# A nanobody against the WH1 domain of a Planococcus Rep protein

The surface covered by this nanobody is mostly helical, with aromatic and aliphatic side chains lying among charged and polar ones, and with some loop and strand alongside. It belongs to an initiator Rep protein WH1 domain-containing protein from Planococcus.

Target sequence: MGVFILEHQIINEGKYMMEIYQGNALTEMEKKIIFIVASLVNKTDQEDQTYELPIDELYRFLELEGLNSHLQFKEIIDELMSKVVEIPREDGGWLMTHWLASVKYIKDTEVIQFTFSSKLMPYFLQLKRYLFNCKS

Starting nanobody: QVQLQESGGGLVQAGGSLRLSCAASGRTSSVLVMAWFRQTPGKEREFVAAINLLNGDTLYADSVKGRLTISRGNAKNTVSLQMNVLKPDDTAVYYCAAISLNLPGTYGYWGQGTQVTVSS

Folding the sequences together gives this model.
Amino acid sequence: MGVFILEHQIINEGKYMMEIYQGNALTEMEKKIIFIVASLVNKTDQEDQTYELPIDELYRFLELEGLNSHLQFKEIIDELMSKVVEIPREDGGWLMTHWLASVKYIKDTEVIQFTFSSKLMPYFLQLKRYLFNCKS
Amino acid sequence: QVQLQESGGGLVQAGGSLRLSCAASGRTSSVLVMAWFRQTPGKEREFVAAINLLNGDTLYADSVKGRLTISRGNAKNTVSLQMNVLKPDDTAVYYCAAISLNLPGTYGYWGQGTQVTVSS
């Protein structure tokens, strides 16, 4: 009973984030970035988990090519990180946050590293489940 | 924009093995997830396994865990389904499906299917 009630609360709250994702608040490129980050999330992740991709793979998925790719990526990230998301909570409160907490280029290993608020973990897990287990 | 082609189906005796393959072609740079579904006549399509093409993470239906393995192939946008210890219950048409970044959350691309028949 208690586990079912908590899961139901998280499922309902996650619908708000999904509706924002599916709507017009995010550009297509921003949706691709969020989709990629969500796909990397696992149930067993730590609260301070980081998510990494090689920069060349990330740019390939985003279709960023040429000499301006780094500038284009930084402009996309700047815009995405300026956007606030509000999730009304089933307990009567609210969560106001950004999709991502940080995006870091690590030159030594040529990776892009993403983080998000641990408060978003259950909602990113819902988004990942949607990505993998759609019934249609 | 994305075309999926399955191969590797056929007839096999119970306890045997088969390896299915699926190749994506067309505008494949936006394909994030590839998956296998199966369908028997008169029933809805059933999820079997999925793989994240970015990092190789997999997800399996409970009914197939330990017997079926999805993996990325040598070329990007190619996946395989290794099927071991096959049972008559595994008889179905197996479909490859894909989620594109352009239609997130929806398997918007499907192959034509390949028949797997497991005889006792």
């Amino acid at each position: 009973m208690g586990v079912f009630i908590l899961e139901h609360q998280i499922i309902n709250e996650g619908k708000y984030m999904m509706e924002i994702y599916q709507g017009n608040a995010l550009t297509e490129m921003e949706k691709k970035i969020i989709f990629i980050v969500a796909s990397l999330v696992n149930k067993t992740d730590q609260e301070d988990q980081t998510y990494e991709l090689p920069i060349d793979e990330l740019y390939r998925f985003l279709e960023l090519e040429g000499l301006n790719s780094h500038l284009q990526f930084k402009e996309i990230i700047d815009e995405l990180m300026s956007k606030v998301v509000e999730i009304p909570r089933e307990d009567g409160g609210w969560l106001m946050t950004h999709w991502l907490a940080s995006v870091k280029y690590i030159k030594d290993t040529e990776v892009i590293q993403f983080t998000f608020s641990s408060k978003l973990m259950p909602y990113f897990l819902q988004l990942k489940r949607y990505l993998f287990n759609c019934k249609s | 924009q994305v075309q999926l082609q399955e191969s590797g189906g056929g007839l096999v005796q119970a306890g045997g093995s088969l390896r299915l393959s699926c190749a994506a072609s067309g505008r494949t740079s936006s394909v994030l997830v590839m998956a296998w579904f199966r369908q028997t006549p008169g029933k809805e399509r059933e999820f079997v396994a999925a793989i994240n093409l970015l990092n190789g993470d997999t997800l399996y239906a409970d009914s197939v865990k330990g017997r079926l393995t999805i993996s990325r192939g040598n070329a990007k946008n190619t996946v395989s389904l290794q099927m071991n210890v096959l049972k008559p219950d595994d008889t179905a048409v197996y479909y490859c499906a894909a989620i594109s970044l352009n239609l997130p959350g929806t398997y918007g691309y499907w192959g034509q299917g390949t028949q797997v028949t497991v005889s006792s």

Every structure here is a prediction, and each verdict on binding is computed from those models, not measured. Numbering runs sequentially along each chain and follows no antibody scheme. Substitutions are always in the nanobody, and each candidate is built from, and compared with, the current lead.

## Across the three CDR loops

Problem: What does Leu54→Gly + Tyr107→Leu, in CDR2 and CDR3, do to the starting design?

Solution: The pair is predicted to be very harmful. Leu54 normally rests against the target's Leu53 and Phe61, while Tyr107 touches the target's Phe132 and hydrogen-bonds to its backbone. Glycine has no side chain, leucine has no hydroxyl, and the candidate cannot be placed reliably. This result alone cannot divide the blame.

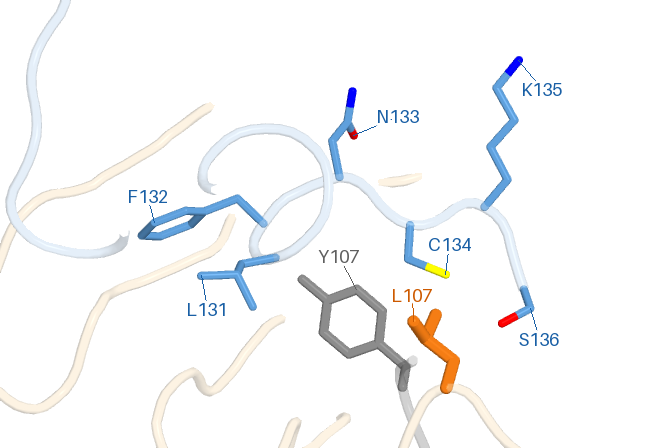
Tyr107→Leu near the target's Phe132 and Asn133, with the candidate laid onto the earlier pose; old side chains are gray, new ones orange and target residues blue. Dashes in these pictures mark polar contacts in a single prediction; some don't hold up in repeat predictions, and the text doesn't count them.

Problem: How does Leu101→Ser in CDR3 fare?

Solution: It is predicted to bind worse. Leu101 nestles against the target's Lys32, Phe35 and Ile36, whereas the serine candidate has no dependable pose. A small polar group probably cannot cover this greasy patch.

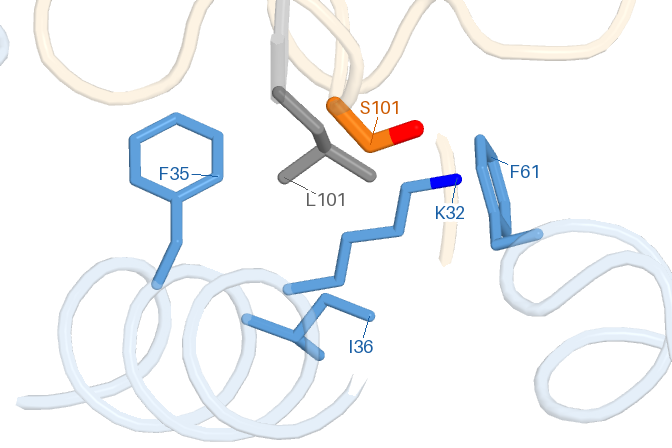
Leu101→Ser with the target's Lys32, Phe35, Ile36 and Phe61.

Problem: What about Tyr107→Leu by itself?

Solution: The prediction is worse binding, again with an uncertain pose. Hydrophobicity alone seems not to replace tyrosine's ring and its hydrogen bond to the target's Phe132. The drop is smaller than with the earlier pair, suggesting that Leu54→Gly adds harm of its own.

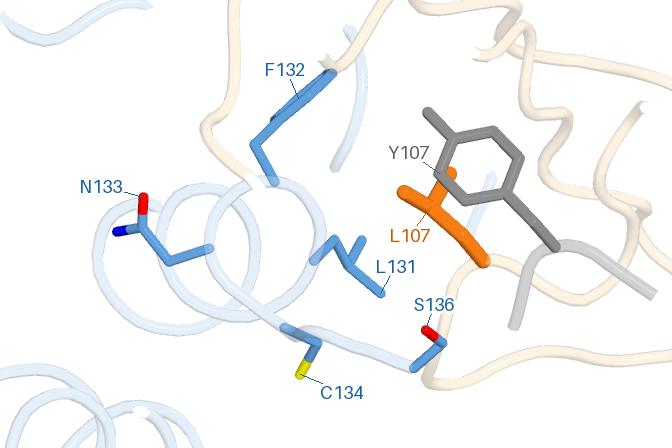
Tyr107→Leu with the target's Leu131, Phe132 and Asn133.

Problem: What follows from Leu32→Thr in CDR1?

Solution: This is predicted to be harmful. Leu32 leans on the target's Phe35, and with threonine no trustworthy pose emerges. The shorter, more polar side chain presumably makes a poor partner for the aromatic ring.

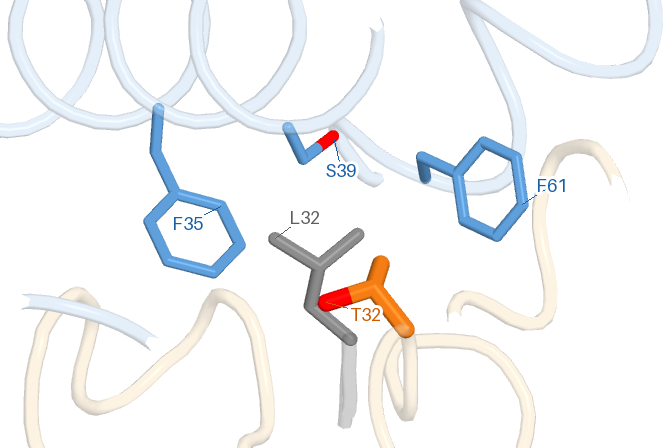
Leu32→Thr with the target's Phe35, Ser39 and Phe61.

Problem: How does CDR3 respond to Pro104→Gly + Tyr107→His?

Solution: The candidate is predicted to bind far worse. Pro104 sits against the target's Phe35 and Tyr107 engages its Phe132, but the new contacts cannot be modelled reliably. Glycine may loosen the loop, and histidine may fall short of tyrosine's reach; the effects are not separated.

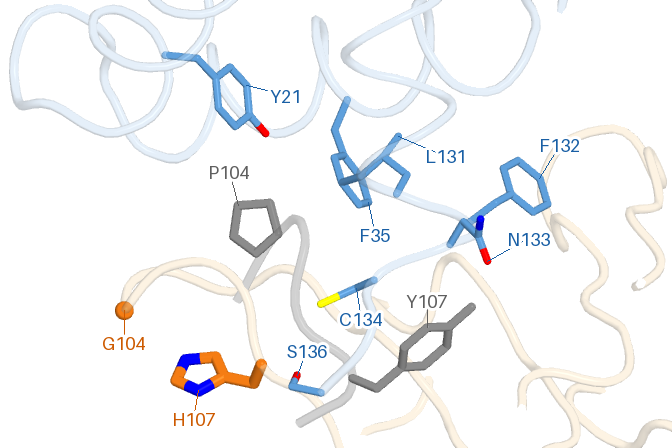
Pro104→Gly + Tyr107→His laid onto the earlier pose, near the target's Phe35 and Phe132.

## CDR1 and its neighbouring loops

Problem: What comes of Val33→Ala in CDR1 + Asp57→Glu in CDR2?

Solution: The pair is predicted to be helpful and becomes the current lead. Ala33 still touches the target's Phe132. Glu57 keeps the salt bridge to the target's Lys128 but gives up aspartate's hydrogen bond to Asn42, and the nanobody's Asn52 loses its bond to the side chain of the target's Ser39. These contacts do not explain the gain, and neither substitution can claim it alone.

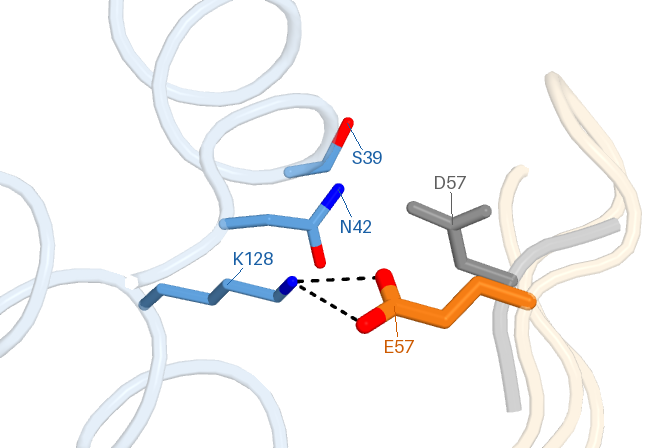
Asp57→Glu with the target's Ser39, Asn42 and Lys128.

Problem: What is the effect of Ser30→Trp in CDR1 + Leu101→Asp in CDR3?

Solution: Binding is predicted to be worse. Ser30 only grazes the target, whereas tryptophan lies against its Lys31, Lys32 and Phe35. Asp101, however, holds none of leucine's contacts with the target's Lys32, Phe35, Ile36 and Phe61. Losing that hydrophobic cover is a plausible cause, consistent with Leu101→Ser, though tryptophan may contribute.

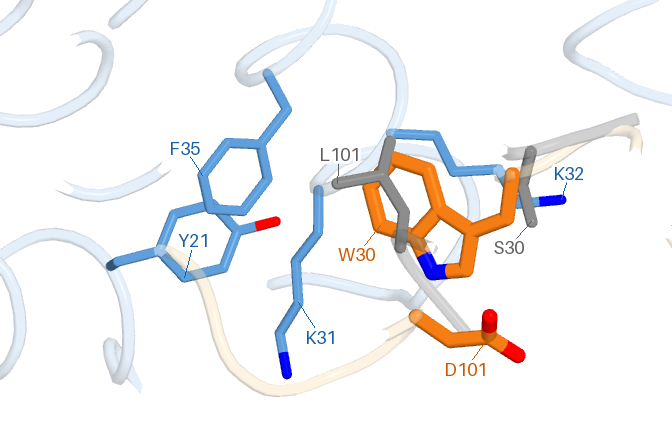
Ser30→Trp + Leu101→Asp near the target's Lys31, Lys32 and Phe35, with the old binder laid onto the new pose.

Problem: Where does Ala33→Ile take the design?

Solution: It is predicted to bind far better and takes over as the current lead. Alanine touches the target's Phe132; isoleucine reaches Leu131 too. The nanobody's Leu32 shifts onto the target's Phe61 and Leu131, and Ser30 gains a hydrogen bond to the Phe61 backbone. Although Leu32, Ile99 and Leu101 leave the target's Phe35, the branched side chain appears to seat CDR1 more snugly.

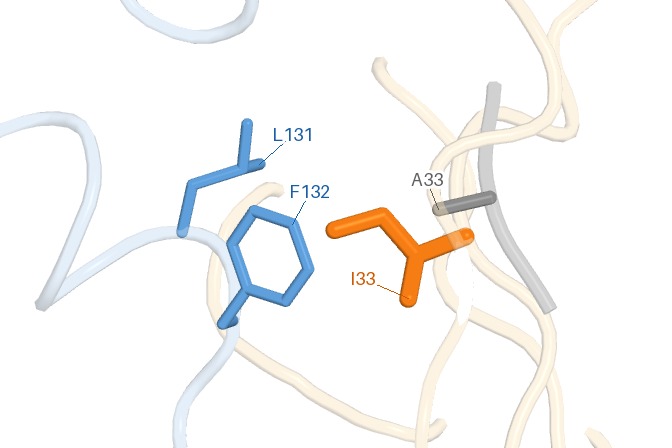
Ala33→Ile with the target's Leu131 and Phe132.

Problem: How does Ser30→Met + Ile33→Tyr, both in CDR1, compare?

Solution: The pair is predicted to be very harmful. Met30 trades serine's hydrogen bond to the target's Phe61 backbone for contact with Lys32 and Glu63. Tyr33 keeps the target's Phe132 but loses Leu131, and the nanobody's Leu32 slips from Leu131 back toward Phe35. Either larger side chain could be unseating the loop.

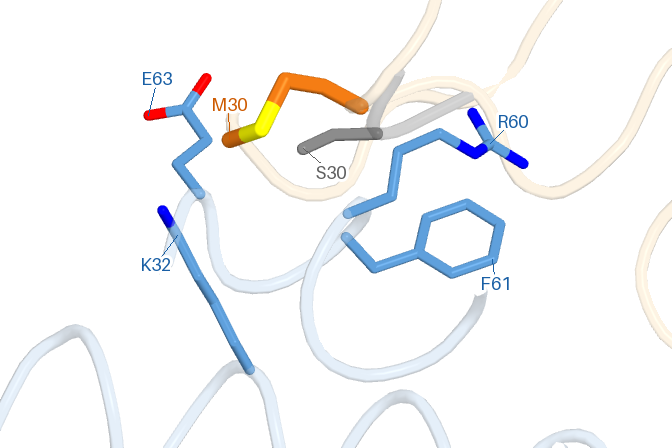
Ser30→Met with the target's Lys32, Arg60, Phe61 and Glu63.

## The CDR3 and CDR1 face

Problem: What happens with Gly105→Phe in CDR3?

Solution: Far worse binding is predicted. Gly105 makes a backbone hydrogen bond to the target's Asn133; phenylalanine instead meets its Met18, Tyr21, Phe35, Leu127 and Leu131. Meanwhile, CDR1 loses hydrogen bonds from Ser29 to the target's Glu63 and from Ser30 to the Phe61 backbone. The ring seems to buy its new contacts by displacing the rest of the interface.

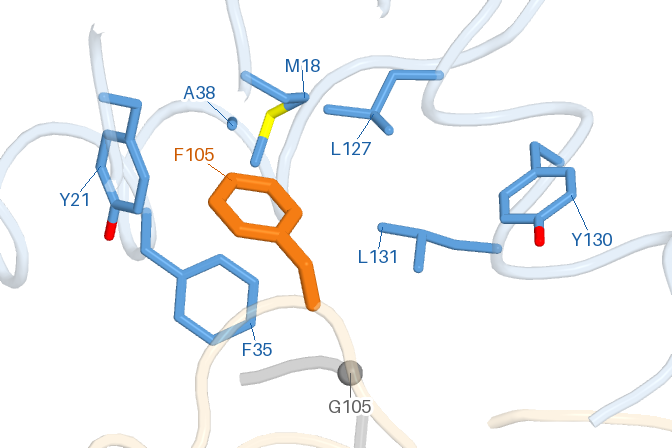
Gly105→Phe with the target's Met18, Tyr21, Phe35, Leu127 and Leu131.

Problem: What about Tyr107→Arg in the same loop?

Solution: This is predicted to be very harmful. In the current lead, Tyr107 hydrogen-bonds to the target's Phe132 backbone and rests on Asn133; with arginine the pose is unresolved. Arginine can donate hydrogen bonds, so this failure and leucine's suggest that the site favors a rigid ring and a polar tip together.

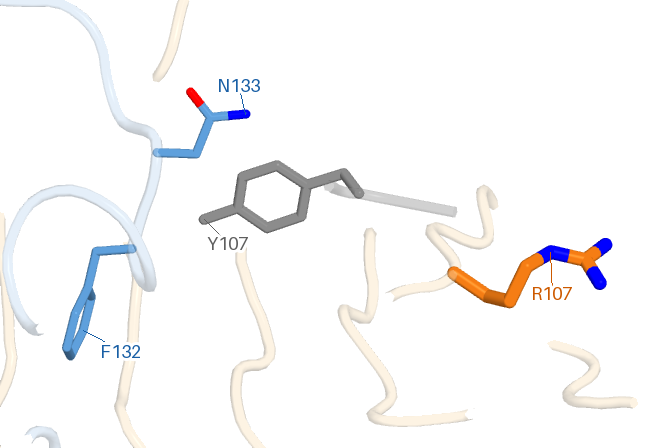
Tyr107→Arg laid onto the earlier pose, beside the target's Phe132 and Asn133.

Problem: What does Leu32→Asn do in CDR1?

Solution: The candidate is predicted to bind much worse. Leu32 contacts the target's Phe61 and Leu131, which the similarly sized asparagine merely brushes. The nanobody's Ile33 and Ile99 also lose hold of Leu131. As with threonine, polarity appears to disrupt a hydrophobic cluster.

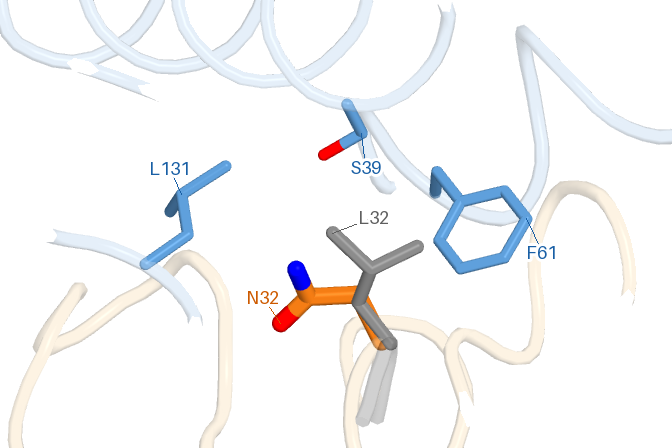
Leu32→Asn with the target's Ser39, Phe61 and Leu131.

## Around CDR2 and the adjoining loops

Problem: How does Leu59→Lys in CDR2 turn out?

Solution: It is predicted to be harmless but no improvement, so leucine stays. Leu59 touches the target's Cys134, while lysine lies against Phe132. Lysine's hydrocarbon stem probably supplies comparable contact, with its charge left in water.

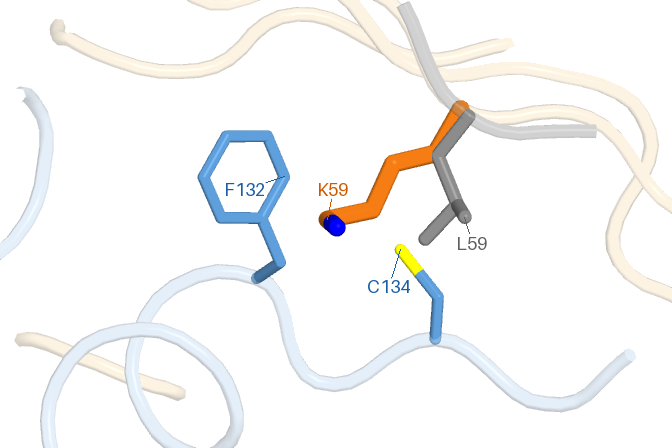
Leu59→Lys with the target's Phe132 and Cys134.

Problem: What is the verdict on Ser30→Tyr in CDR1 + Ala50→Phe in CDR2?

Solution: Together they are predicted to bind far worse. Ser30 hydrogen-bonds to the target's Phe61 backbone and Ala50 sits against its Phe132. With rings at both positions, no credible pose is found. Crowding is likely, though it cannot be assigned to either site.

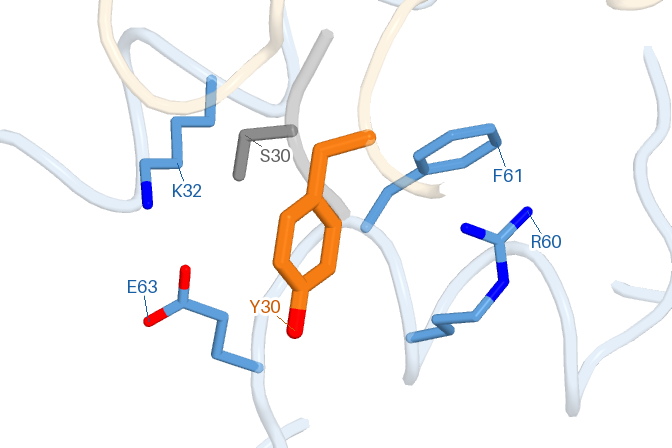
Ser30→Tyr with the target's Lys32, Arg60, Phe61 and Glu63.

Problem: What results from Gly105→Glu in CDR3?

Solution: The substitution is predicted to be harmful. The backbone hydrogen bond moves from the target's Asn133 to Tyr130. The nanobody's Leu32, Phe47 and Ile99 lose touch with the target's Leu131, Cys134 and Phe132, respectively. As with phenylalanine, adding a side chain seems to shift the binder.

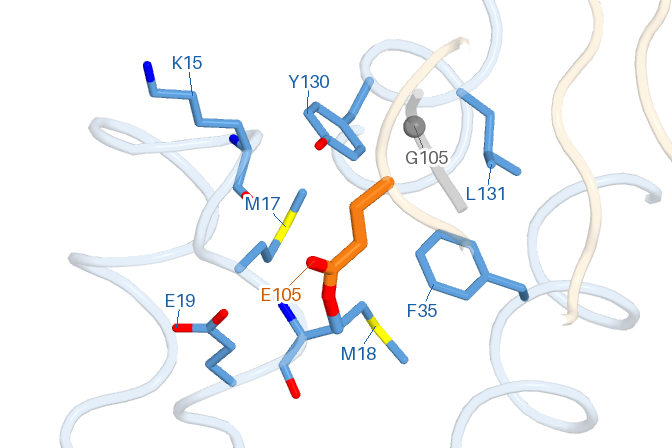
Gly105→Glu with the target's Met18, Phe35, Tyr130 and Leu131.

Problem: What does Thr58→Ala in CDR2 bring?

Solution: It is predicted to bind better and becomes the current lead. Neither threonine nor alanine makes lasting contact with the target, so the contacts offer no explanation. An indirect effect on the shape of CDR2 is possible.

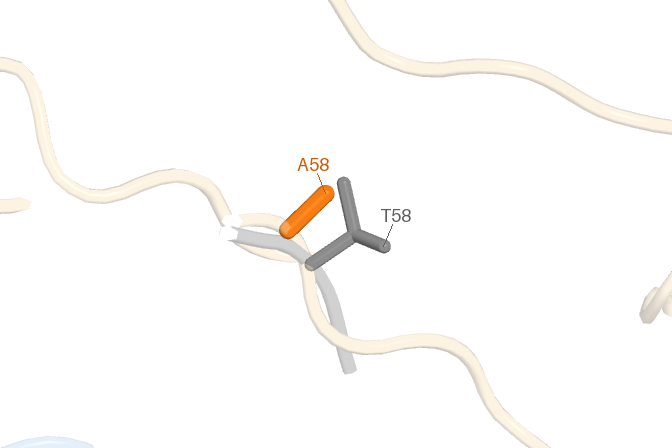
Thr58→Ala, with no target residue close enough to be drawn.

Problem: How does Gly105→Arg fare in CDR3?

Solution: It is predicted to be very harmful. Arginine touches the target's Met18, but the backbone bond to Asn133 disappears, along with those from the nanobody's Pro104 to the target's Tyr130 and from Ser30 to Glu63. Aromatic, acidic and basic replacements all do worse, pointing to a need for glycine's small size or backbone freedom.

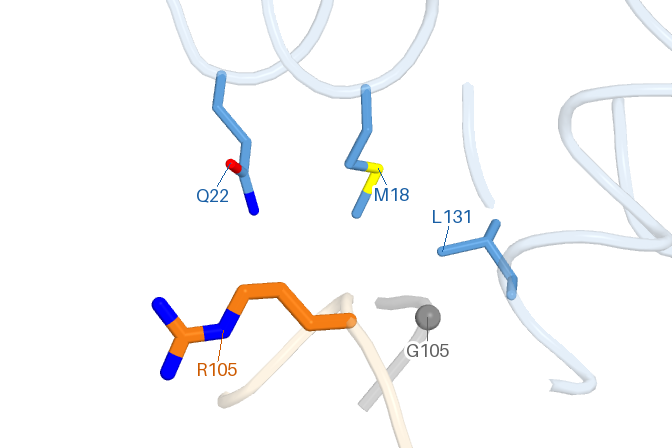
Gly105→Arg near the target's Met18, Gln22 and Leu131, with the old binder laid onto the new pose.

Problem: What is the effect of Ile99→Gln in CDR3?

Solution: It is predicted to be harmless, with no clear gain, and isoleucine is retained. Ile99 contacts the target's Leu131 and Phe132. Glutamine loses Phe132 but stays against Leu131 and hydrogen-bonds to its backbone, apparently an even exchange.

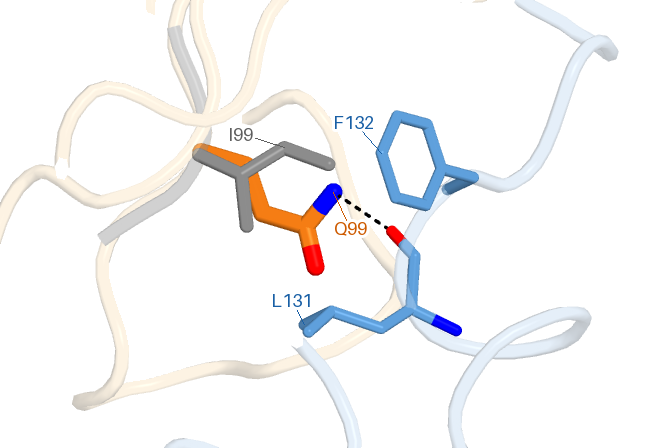
Ile99→Gln with the target's Leu131 and Phe132.

## The interface as a whole

The best design carries Val33→Ile + Asp57→Glu + Thr58→Ala. It is predicted to bind far better than the starting nanobody, and its interface is modelled with confidence.

Final nanobody: QVQLQESGGGLVQAGGSLRLSCAASGRTSSVLIMAWFRQTPGKEREFVAAINLLNGEALYADSVKGRLTISRGNAKNTVSLQMNVLKPDDTAVYYCAAISLNLPGTYGYWGQGTQVTVSS

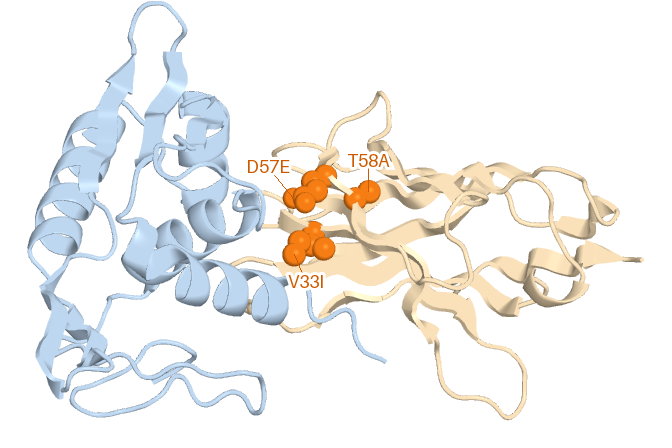
The final complex, with the target pale blue, the binder pale orange and side chains that differ from the start as orange spheres.

The predictions favor an aliphatic core. The nanobody's Leu32 and Ile33 cover the target's Phe61, Leu131 and Phe132, Leu101 meets its Lys32, Ile36 and Phe61, and Leu54 meets its Leu53 and Phe61. At position 33, isoleucine is strongly preferred to alanine.

Around that core, the models favor Tyr107 and Gly105, which hydrogen-bond to the target's Phe132 and Asn133. The nanobody's Ser30 bonds to the target's Phe61 backbone and Glu63, while Glu57 pairs with its Lys128. Alanine is preferred to threonine at position 58, for unclear reasons, and positions 59 and 99 tolerate lysine and glutamine, respectively.

The predictions argue against polar residues at nanobody positions 32 and 101, and against replacing Tyr107 or Gly105. Bulk at positions 30 and 50, tyrosine at 33 and glycine at 54 or 104 also look risky, though each appears only in combination. New contacts seem worthwhile only when the hydrophobic core and its surrounding hydrogen bonds stay seated.